# A Nanobody Against the Helical Face of a LysR-Type Domain

The surface this nanobody covers is formed by two helical stretches, where tyrosines and small hydrophobic residues lie among glutamates, glutamines, lysines and an arginine. It belongs to an HTH lysR-type domain-containing protein from Clostridia. All structures and binding outcomes here are computer predictions, not measurements.

Target sequence: MYNLKYKIWLDNDGKVFGQGPYELLVRVKEKGSLSEAAKSMDMSYNKAFNLIKNIEGRLGFSLIKSKTGGVGGGFSLLTDDAENLLQTYAKFYKECEEALNNIFNKYFT

Starting nanobody: DVQLQESGGGLVQAGGSLRLSCAASGSISRFYDVGWWRQAPGKEREFVARILVGNIIRLADSVKGRFTISIDSAENTLALQMNRLKPEDTAVYYCFAQFDDPYWGQGTQVTVSS

Computed backbone of the complex, before any changes:
């Protein structure tokens, strides 16, 4: 019995968005902090910051904004554009998963 | 339309365990966001646990190490295993699922006595 494995990401002259950035942003939303989100994923702050800035550059819009009143700017919020991207990517991923499973079952089960 | 129905709630002493189940009228595996929320009397509904695309599991800090969330494909149910229950876990627990529209169950009462 085979198991289906795959990776899916969005590309525009380089990787724009995928499961890794998706999970990072989910954790930023939960924790209100890019630093804490990165720490929870065993990722350095600099790596997480550079990843987000690179993606923002490729997308052409911001994903994270600082909260007003945060000490030293340590609080992070997702932009409305980031929220829309998360929802769209999740729906896209789920539909792809179902289609791939259907095709896999047609040929290998 | 999808209907969600919770079960498995009840009264339990502190330190005990309960397993909640959420049955869906359609396939639970089609949703990109499934999980559990809870609401204690006089408080706002709060996040407990969720499963997102790619089998990403998120738990509220207050339940990490004590609660486990899973999907039972054979039973088409979303489950929440709750161990080492505390009085502050007392709440109505709601099943949640979303693709286009969000769907909520009616809730099941969990009461943890001292």
């Amino acid at each position: 019995m085979y198991n289906l494995k795959y990776k899916i990401w969005l590309d525009n002259d380089g990787k724009v968005f995928g499961q890794g950035p998706y999970e990072l942003l989910v954790r930023v939303k939960e924790k209100g902090s890019l630093s804490e989100a990165a720490k929870s994923m065993d990722m350095s702050y600099n790596k997480a910051f550079n990843l987000i800035k690179n993606i923002e550059g490729r997308l052409g819009f911001s994903l994270i904004k600082s909260k007003t009143g945060g000490v030293g700017g340590g609080f992070s919020l997702l932009t409305d554009d980031a929220e829309n991207l998360l929802q769209t990517y999740a729906k896209f991923y789920k539909e792809c998963e179902e289609a791939l499973n259907n095709i896999f079952n047609k040929y290998f089960t | 339309d999808v209907q969600l129905q919770e079960s498995g709630g009840g009264l339990v002493q502190a330190g005990g365990s309960l397993r909640l189940s959420c049955a869906a009228s359609g396939s639970i595996s089609r949703f990109y966001d499934v999980g559990w929320w809870r609401q204690a009397p006089g408080k706002e509904r709060e996040f407990v646990a969720r499963i997102l695309v790619g089998n990403i599991i998120r738990l509220a800090d207050s339940v990490k190490g004590r609660f486990t969330i899973s999907i039972d494909s054979a039973e088409n149910t979303l489950a929440l295993q709750m161990n080492r229950l505390k009085p502050e876990d007392t709440a109505v627990y709601y099943c949640f699922a979303q693709f286009d529209d969000p769907y909520w169950g009616q809730g099941t009462q969990v009461t943890v006595s001292s």

Numbering runs sequentially along each chain, without an antibody scheme. Each mutant is made from the current lead, initially the starting nanobody, and every mutation is in the binder.

## CDR1 and the helix carrying target Lys94

What happens if we change phenylalanine 31 to tyrosine? Predicted binding is weaker. Either ring only grazes target Lys94, but over in CDR2, binder Gly54 loses its backbone hydrogen bond to target Gln19. The added hydroxyl may therefore act indirectly, by shifting how the loops sit.

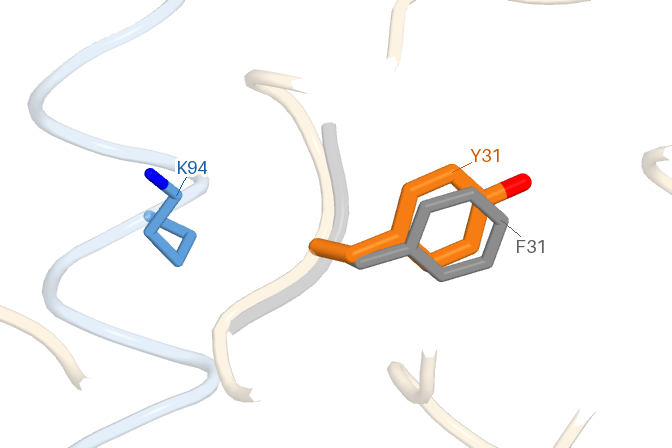
Phenylalanine 31 to tyrosine near target Lys94, with the old side chain gray, the new one orange and target residues blue. Throughout, dashed lines are the polar contacts of just the one model drawn; the description keeps to bonds found in a majority of the models.

What about phenylalanine 31 to leucine together with tyrosine 32 to serine? The pair is predicted to be very damaging. Binder Tyr32 had hydrogen-bonded to target Gln87 and rested against Ala90, Lys91 and Lys94. With both rings gone, the nanobody cannot be placed reliably, and we cannot divide the blame.

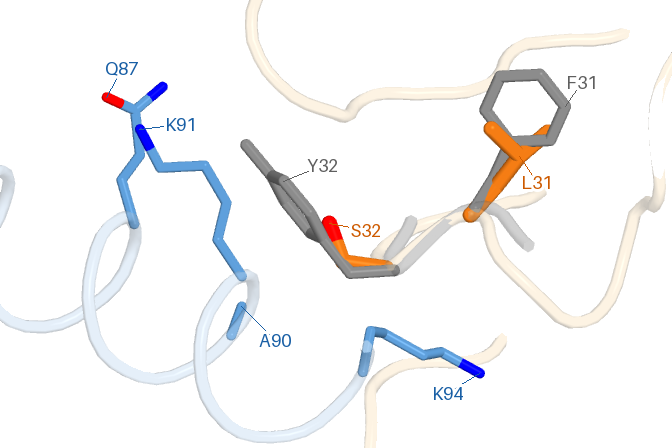
Tyrosine 32 to serine and phenylalanine 31 to leucine, with target Gln87, Ala90, Lys91 and Lys94.

## The patch between the helices and its surroundings

How much does one carbon matter when we change valine 53 to isoleucine in CDR2? Predicted binding is much stronger, and this mutant becomes the current lead. Isoleucine keeps valine's contacts with target Tyr22, Ala90 and Tyr93 and also reaches Tyr89 and Lys94, probably filling this largely nonpolar patch more completely. Elsewhere, binder Tyr32 settles against target Gln87, and binder Arg50 gains a salt bridge to target Glu30.

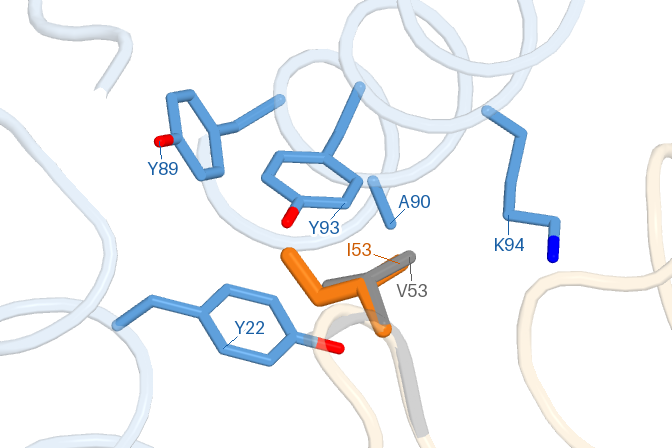
Valine 53 to isoleucine among target Tyr22, Tyr89, Ala90, Tyr93 and Lys94.

Suppose we combine phenylalanine 31 to leucine with glycine 54 to serine? The mutant badly underperforms in silico. Binder Ser54 meets target Gln19 and Tyr93, which glycine hardly reached, and hydrogen-bonds to Tyr93, while Leu31 stays peripheral. However, binder Ile56 loses its packing with target Tyr22, as does binder Arg58 with target Glu30. A new hydrogen bond does not guarantee a net gain.

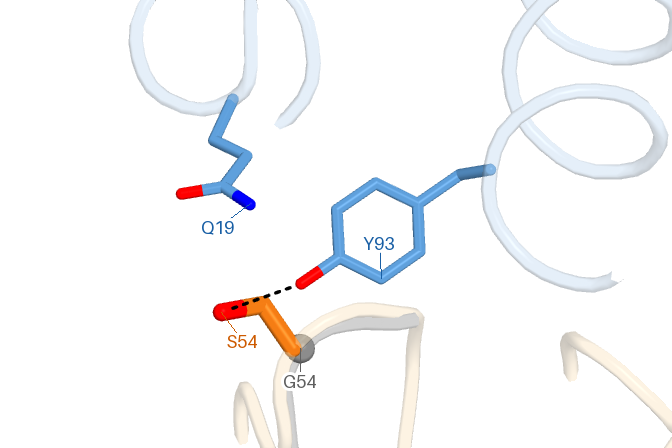
Glycine 54 to serine beside target Gln19 and Tyr93.

What does reversing a CDR1 charge, arginine 30 to aspartate, do? It weakens predicted binding. The arginine only brushed target Lys94, whereas the aspartate lies near target Glu98. Repulsion between the acids plausibly outweighs a contact gained between binder Phe99 and target Lys94.

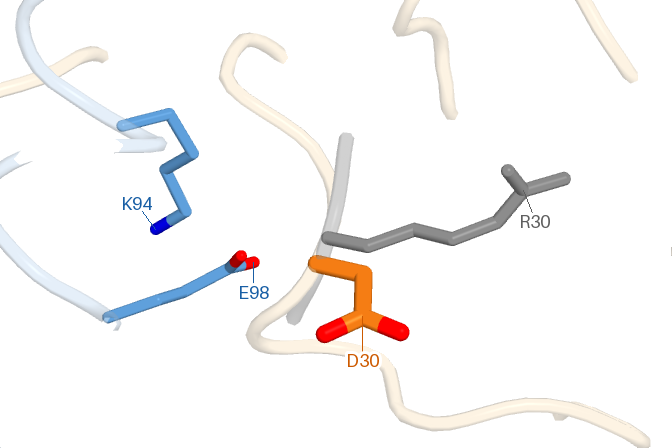
Arginine 30 to aspartate, with target Lys94 and Glu98.

How does an isomer fare, isoleucine 53 to leucine? It underperforms the current lead in silico. Leucine keeps target Tyr22, Ala90 and Tyr93 but gives up Tyr89 and Lys94, and binder Tyr32 loses its hydrogen bond to target Gln87. The size is unchanged, so where the side chain branches seems to matter.

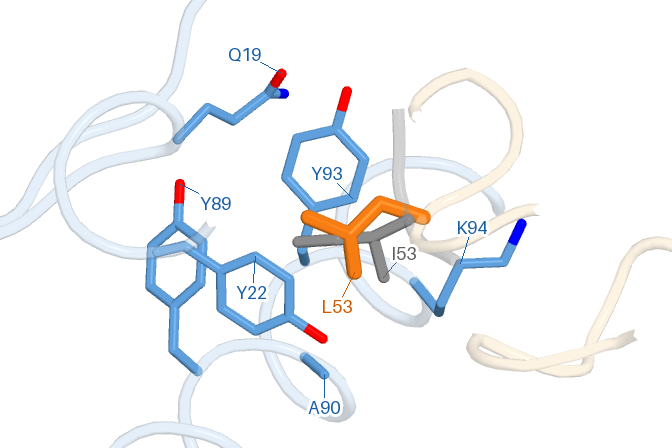
Isoleucine 53 to leucine among target Gln19, Tyr22, Tyr89, Ala90, Tyr93 and Lys94.

What would you expect from phenylalanine 31 to lysine plus leucine 52 to tyrosine? Predicted binding is far weaker, and no dependable complex emerges. Binder Leu52 had lain against target Tyr22 and Val26, where a tyrosine may be too bulky. Putting a charge in place of the CDR1 ring could equally be responsible.

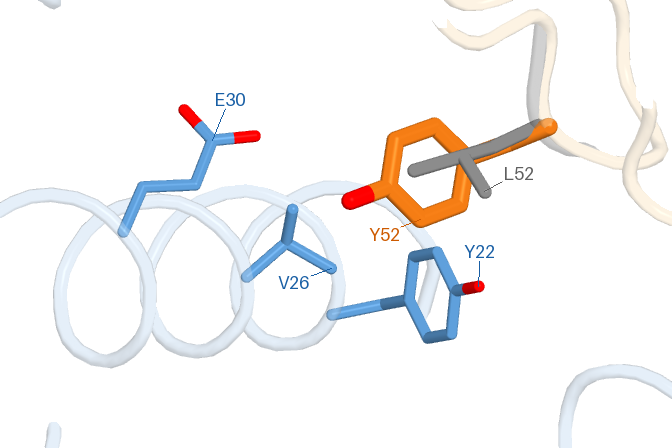
Leucine 52 to tyrosine, laid onto the earlier pose, with target Tyr22, Val26 and Glu30.

And tyrosine 32 to asparagine with glycine 54 to serine? This combination is predicted to be damaging. Binder Asn32 retains target Ala90 and Lys94 but no longer reaches Gln87 or Lys91. Binder Ser54 hydrogen-bonds to target Gln19, while the bridge from binder Arg50 to target Glu30 disappears. Either mutation could account for the decline.

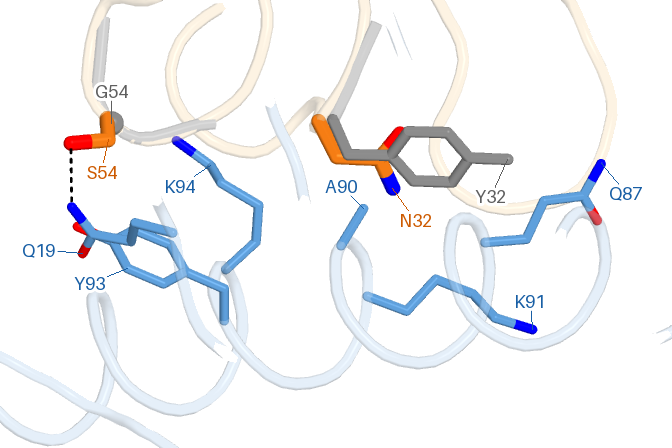
Tyrosine 32 to asparagine and glycine 54 to serine, with target Gln19, Gln87, Ala90, Lys91, Tyr93 and Lys94.

## CDR2, from target Glu30 to the tyrosines

What follows from changing arginine 50 to methionine? Predicted binding falls sharply. Methionine is long but uncharged, so it cannot keep the salt bridge to target Glu30, and it finds no stable contact instead. Binder Leu52 also slips off target Tyr22, and binder Arg58 off target Arg27, suggesting a wider disturbance of CDR2.

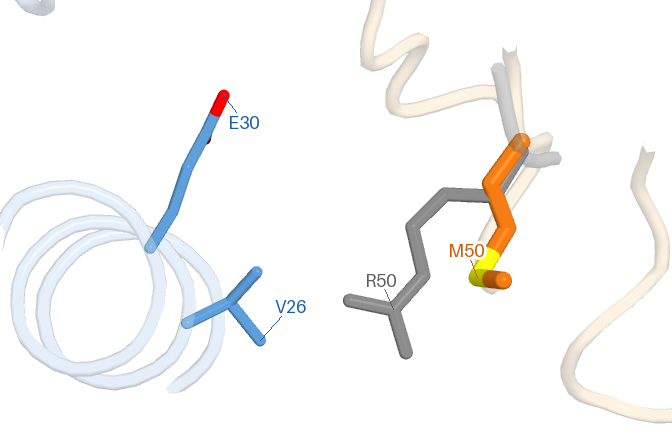
Arginine 50 to methionine near target Val26 and Glu30.

How do two conservative mutations, arginine 30 to lysine and isoleucine 53 to valine, add up? The mutant underperforms in silico. Binder Lys30 merely skims target Lys94 and Glu98, while Val53 loses target Tyr89. Given our earlier comparison of valine and isoleucine, position 53 is the likelier cause.

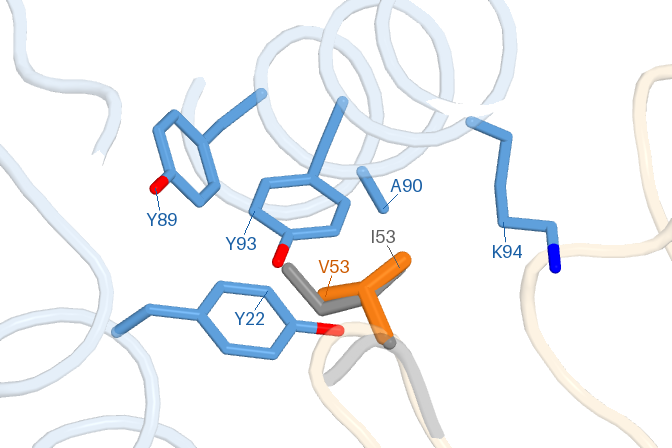
Isoleucine 53 to valine among target Tyr22, Tyr89, Ala90, Tyr93 and Lys94.

What if leucine 52 to alanine accompanies arginine 58 to aspartate? Together they are predicted to be severely damaging. Binder Arg58 had paired with target Glu30 while sitting near the positive Arg27. Aspartate pairs with that arginine instead, but faces target Glu23 and Glu30, so the reversal trades one charge conflict for another. Binder Ala52 also gives up the packing with target Tyr22 and Val26, and both mutations may contribute.

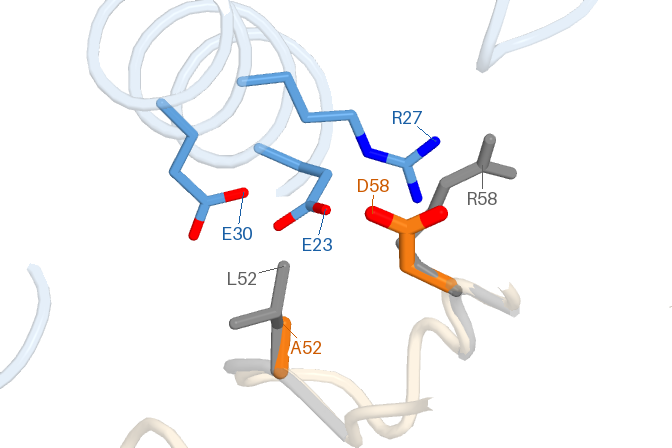
Arginine 58 to aspartate and leucine 52 to alanine, the old binder laid onto the new pose, with target Glu23, Arg27 and Glu30.

How does the target receive an aromatic ring, isoleucine 53 to phenylalanine? Predicted binding is much weaker, with no trustworthy placement of the nanobody. The space that isoleucine occupies among target Tyr22, Tyr89 and Tyr93 is probably the wrong shape for a larger, rigid side chain.

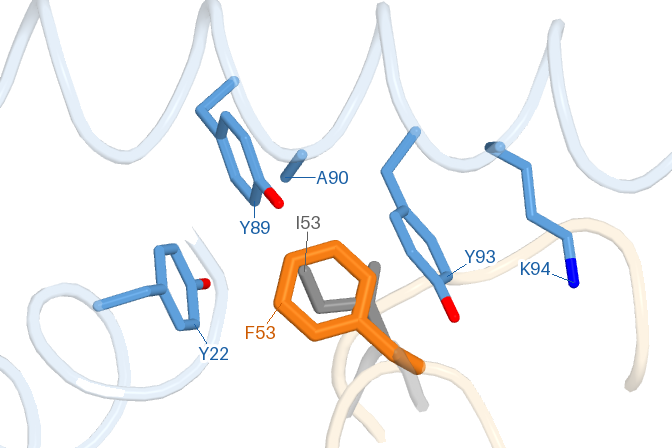
Isoleucine 53 to phenylalanine, with target Tyr22, Tyr89, Ala90, Tyr93 and Lys94.

## Around target Ala90 and Lys94

Back in CDR1, what does phenylalanine 31 to threonine do alone? It underperforms by a wide margin in silico. Neither side chain does more than graze target Lys94, yet binder Tyr32 loses target Gln87, and binder Phe99 loses target Lys91. We can infer that Phe31 may support the residues that do make contact.

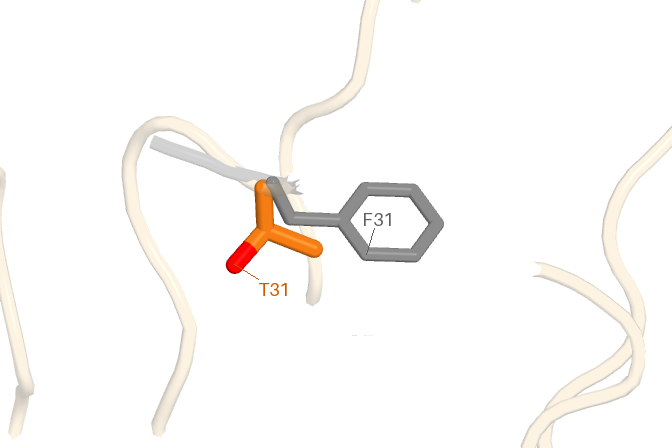
Phenylalanine 31 to threonine, with no target residue close enough to draw.

What happens with isoleucine 53 to aspartate? The mutation is predicted to be highly damaging, and the binding arrangement becomes uncertain. A carboxylate among target Tyr22, Ala90 and Tyr93 would have to shed water, probably with little compensation, while supplying less nonpolar surface than isoleucine.

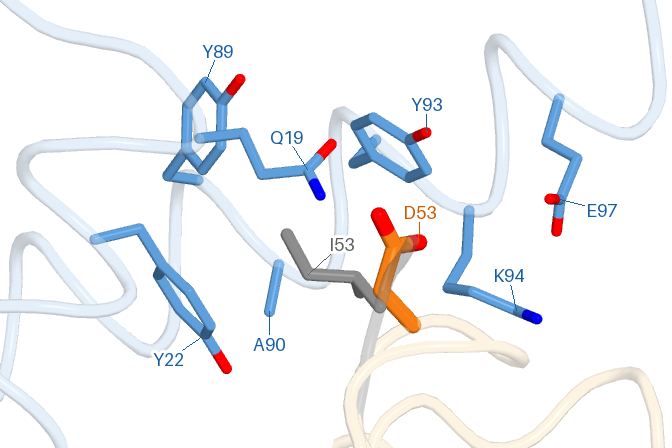
Isoleucine 53 to aspartate, laid onto the earlier pose, with target residues including Tyr22, Tyr89, Ala90, Tyr93 and Glu97.

Where does tyrosine 32 to glutamine take us? Predicted binding drops steeply, and there is no reliable complex to inspect. Glutamine can form hydrogen bonds, but its flexible, polar side chain may be a poor substitute for a ring lying across target Ala90 and the neighboring lysines.

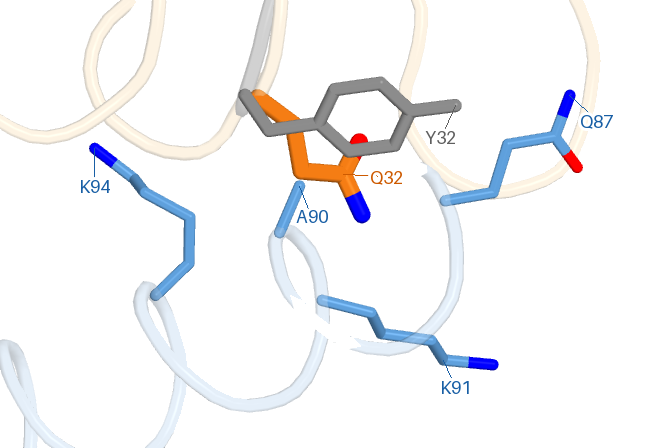
Tyrosine 32 to glutamine, with target Gln87, Ala90, Lys91 and Lys94.

## The flanks of the two helices

What do you make of arginine 30 to histidine with isoleucine 56 to phenylalanine? The pair is predicted to be advantageous, and both mutations join Ile53 in the current lead. Binder Ile56 touched target Gln19, Tyr22 and Glu23, whereas Phe56 lies farther along that helix, on Glu23, Val26 and Arg27. Binder His30 only skirts target Lys94 and Glu98.

The backbone of binder Ile53 gains a hydrogen bond to target Gln19, and binder Phe99 reaches target Glu95. In exchange, binder Arg50 loses its bridge to target Glu30, and binder Leu52 leaves target Tyr22. The new ring's packing is a plausible explanation, but neither mutation is tested alone.

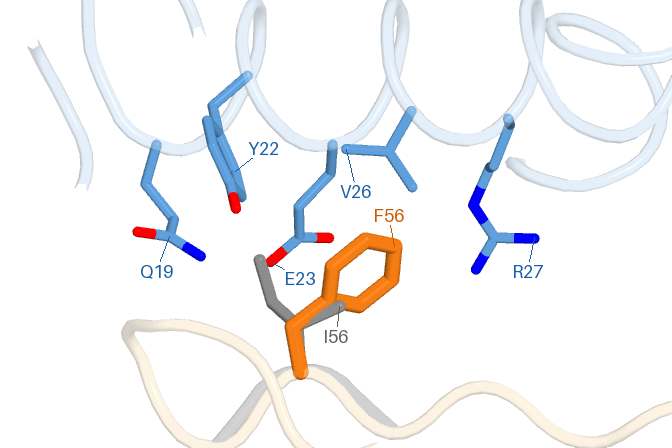
Isoleucine 56 to phenylalanine beside target Gln19, Tyr22, Glu23, Val26 and Arg27.

In CDR3, what comes of phenylalanine 99 to glutamine? Predicted binding is far weaker, and the nanobody finds no convincing position. The ring had rested on target Lys91 and Glu95. Charged residues have nonpolar stems, which phenylalanine probably covers better than an amide can.

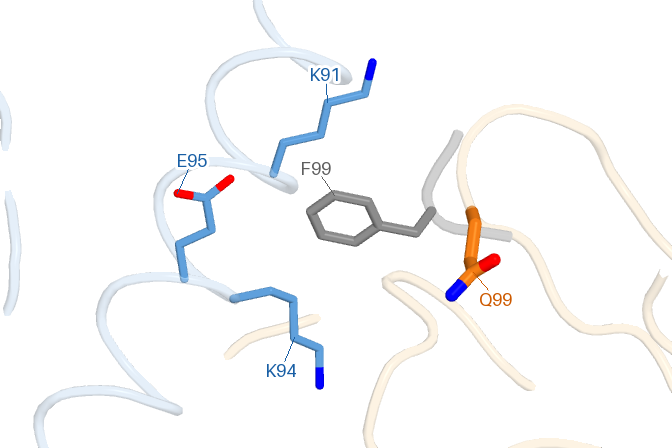
Phenylalanine 99 to glutamine, with target Lys91, Lys94 and Glu95.

How about tyrosine 32 to valine? It is predicted to be tolerated, with about the same binding, so the lead keeps tyrosine. Valine touches only target Ala90 and cannot hydrogen-bond to Gln87, so that bond appears dispensable here. Nonpolar contact with target Ala90 may matter more, although the polar replacements were made in earlier leads.

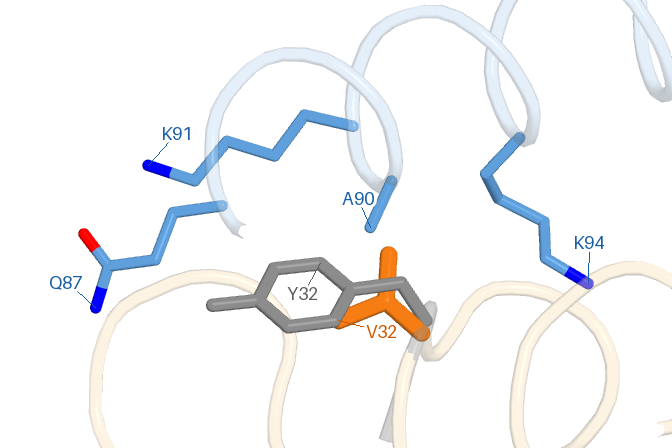
Tyrosine 32 to valine, with target Gln87, Ala90, Lys91 and Lys94.

And what of glutamine 98 to leucine in CDR3? Predicted binding is essentially unchanged, and the mutation is not kept. Glutamine scarcely reached target Gln87, and leucine has no lasting partner, so its hydrophobic surface seems to go unused. Binder Phe99 loses target Glu95 without evident cost.

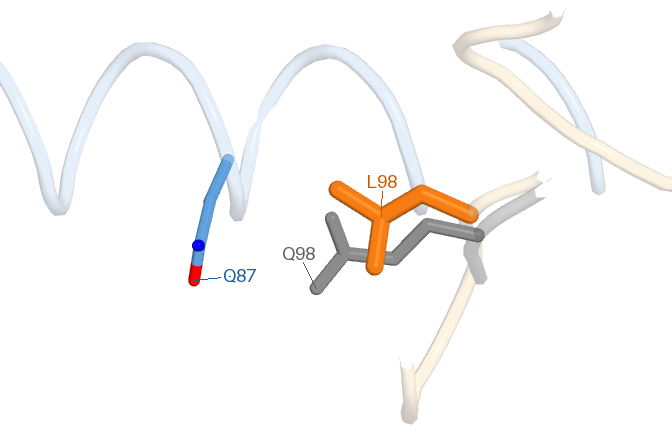
Glutamine 98 to leucine near target Gln87.

## The interface as a whole

The best design carries arginine 30 to histidine, valine 53 to isoleucine and isoleucine 56 to phenylalanine. It far outperforms the starting nanobody in silico, and its interface is modelled with confidence.

Final nanobody: DVQLQESGGGLVQAGGSLRLSCAASGSISHFYDVGWWRQAPGKEREFVARILIGNFIRLADSVKGRFTISIDSAENTLALQMNRLKPEDTAVYYCFAQFDDPYWGQGTQVTVSS

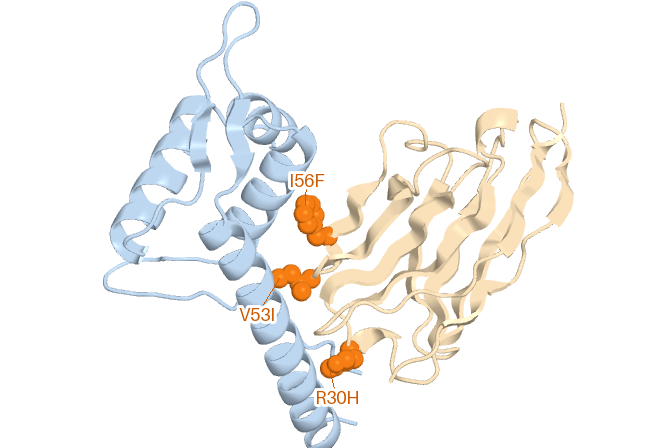
The final complex, with the target pale blue, the binder pale orange and side chains that differ from the start as orange spheres.

So what does this target want? Above all, the predictions favor isoleucine at binder position 53, spanning the helices from target Tyr22 to Tyr89, Ala90, Tyr93 and Lys94. Smaller, differently branched, aromatic and acidic replacements all fare worse. Around it, they favor nonpolar packing: binder Leu52 on target Val26, binder Phe56 (tested only with His30) along the same helix, and binder Phe99 on target Lys91. Binder position 32 accepts tyrosine or valine against target Ala90.

Polar contacts complete the modelled site. Binder Arg58 pairs with target Glu30, binder Asp100 pairs with target Lys91, and binder Ser29 makes a backbone hydrogen bond to target Lys94, though none of these is mutated alone. The predictions also favor keeping binder Phe31 and Arg50, despite their scant contact in the final complex. They argue against the polar replacements tried at binder positions 32 and 99, and against placing acids beside target Glu23, Glu30 or Glu98.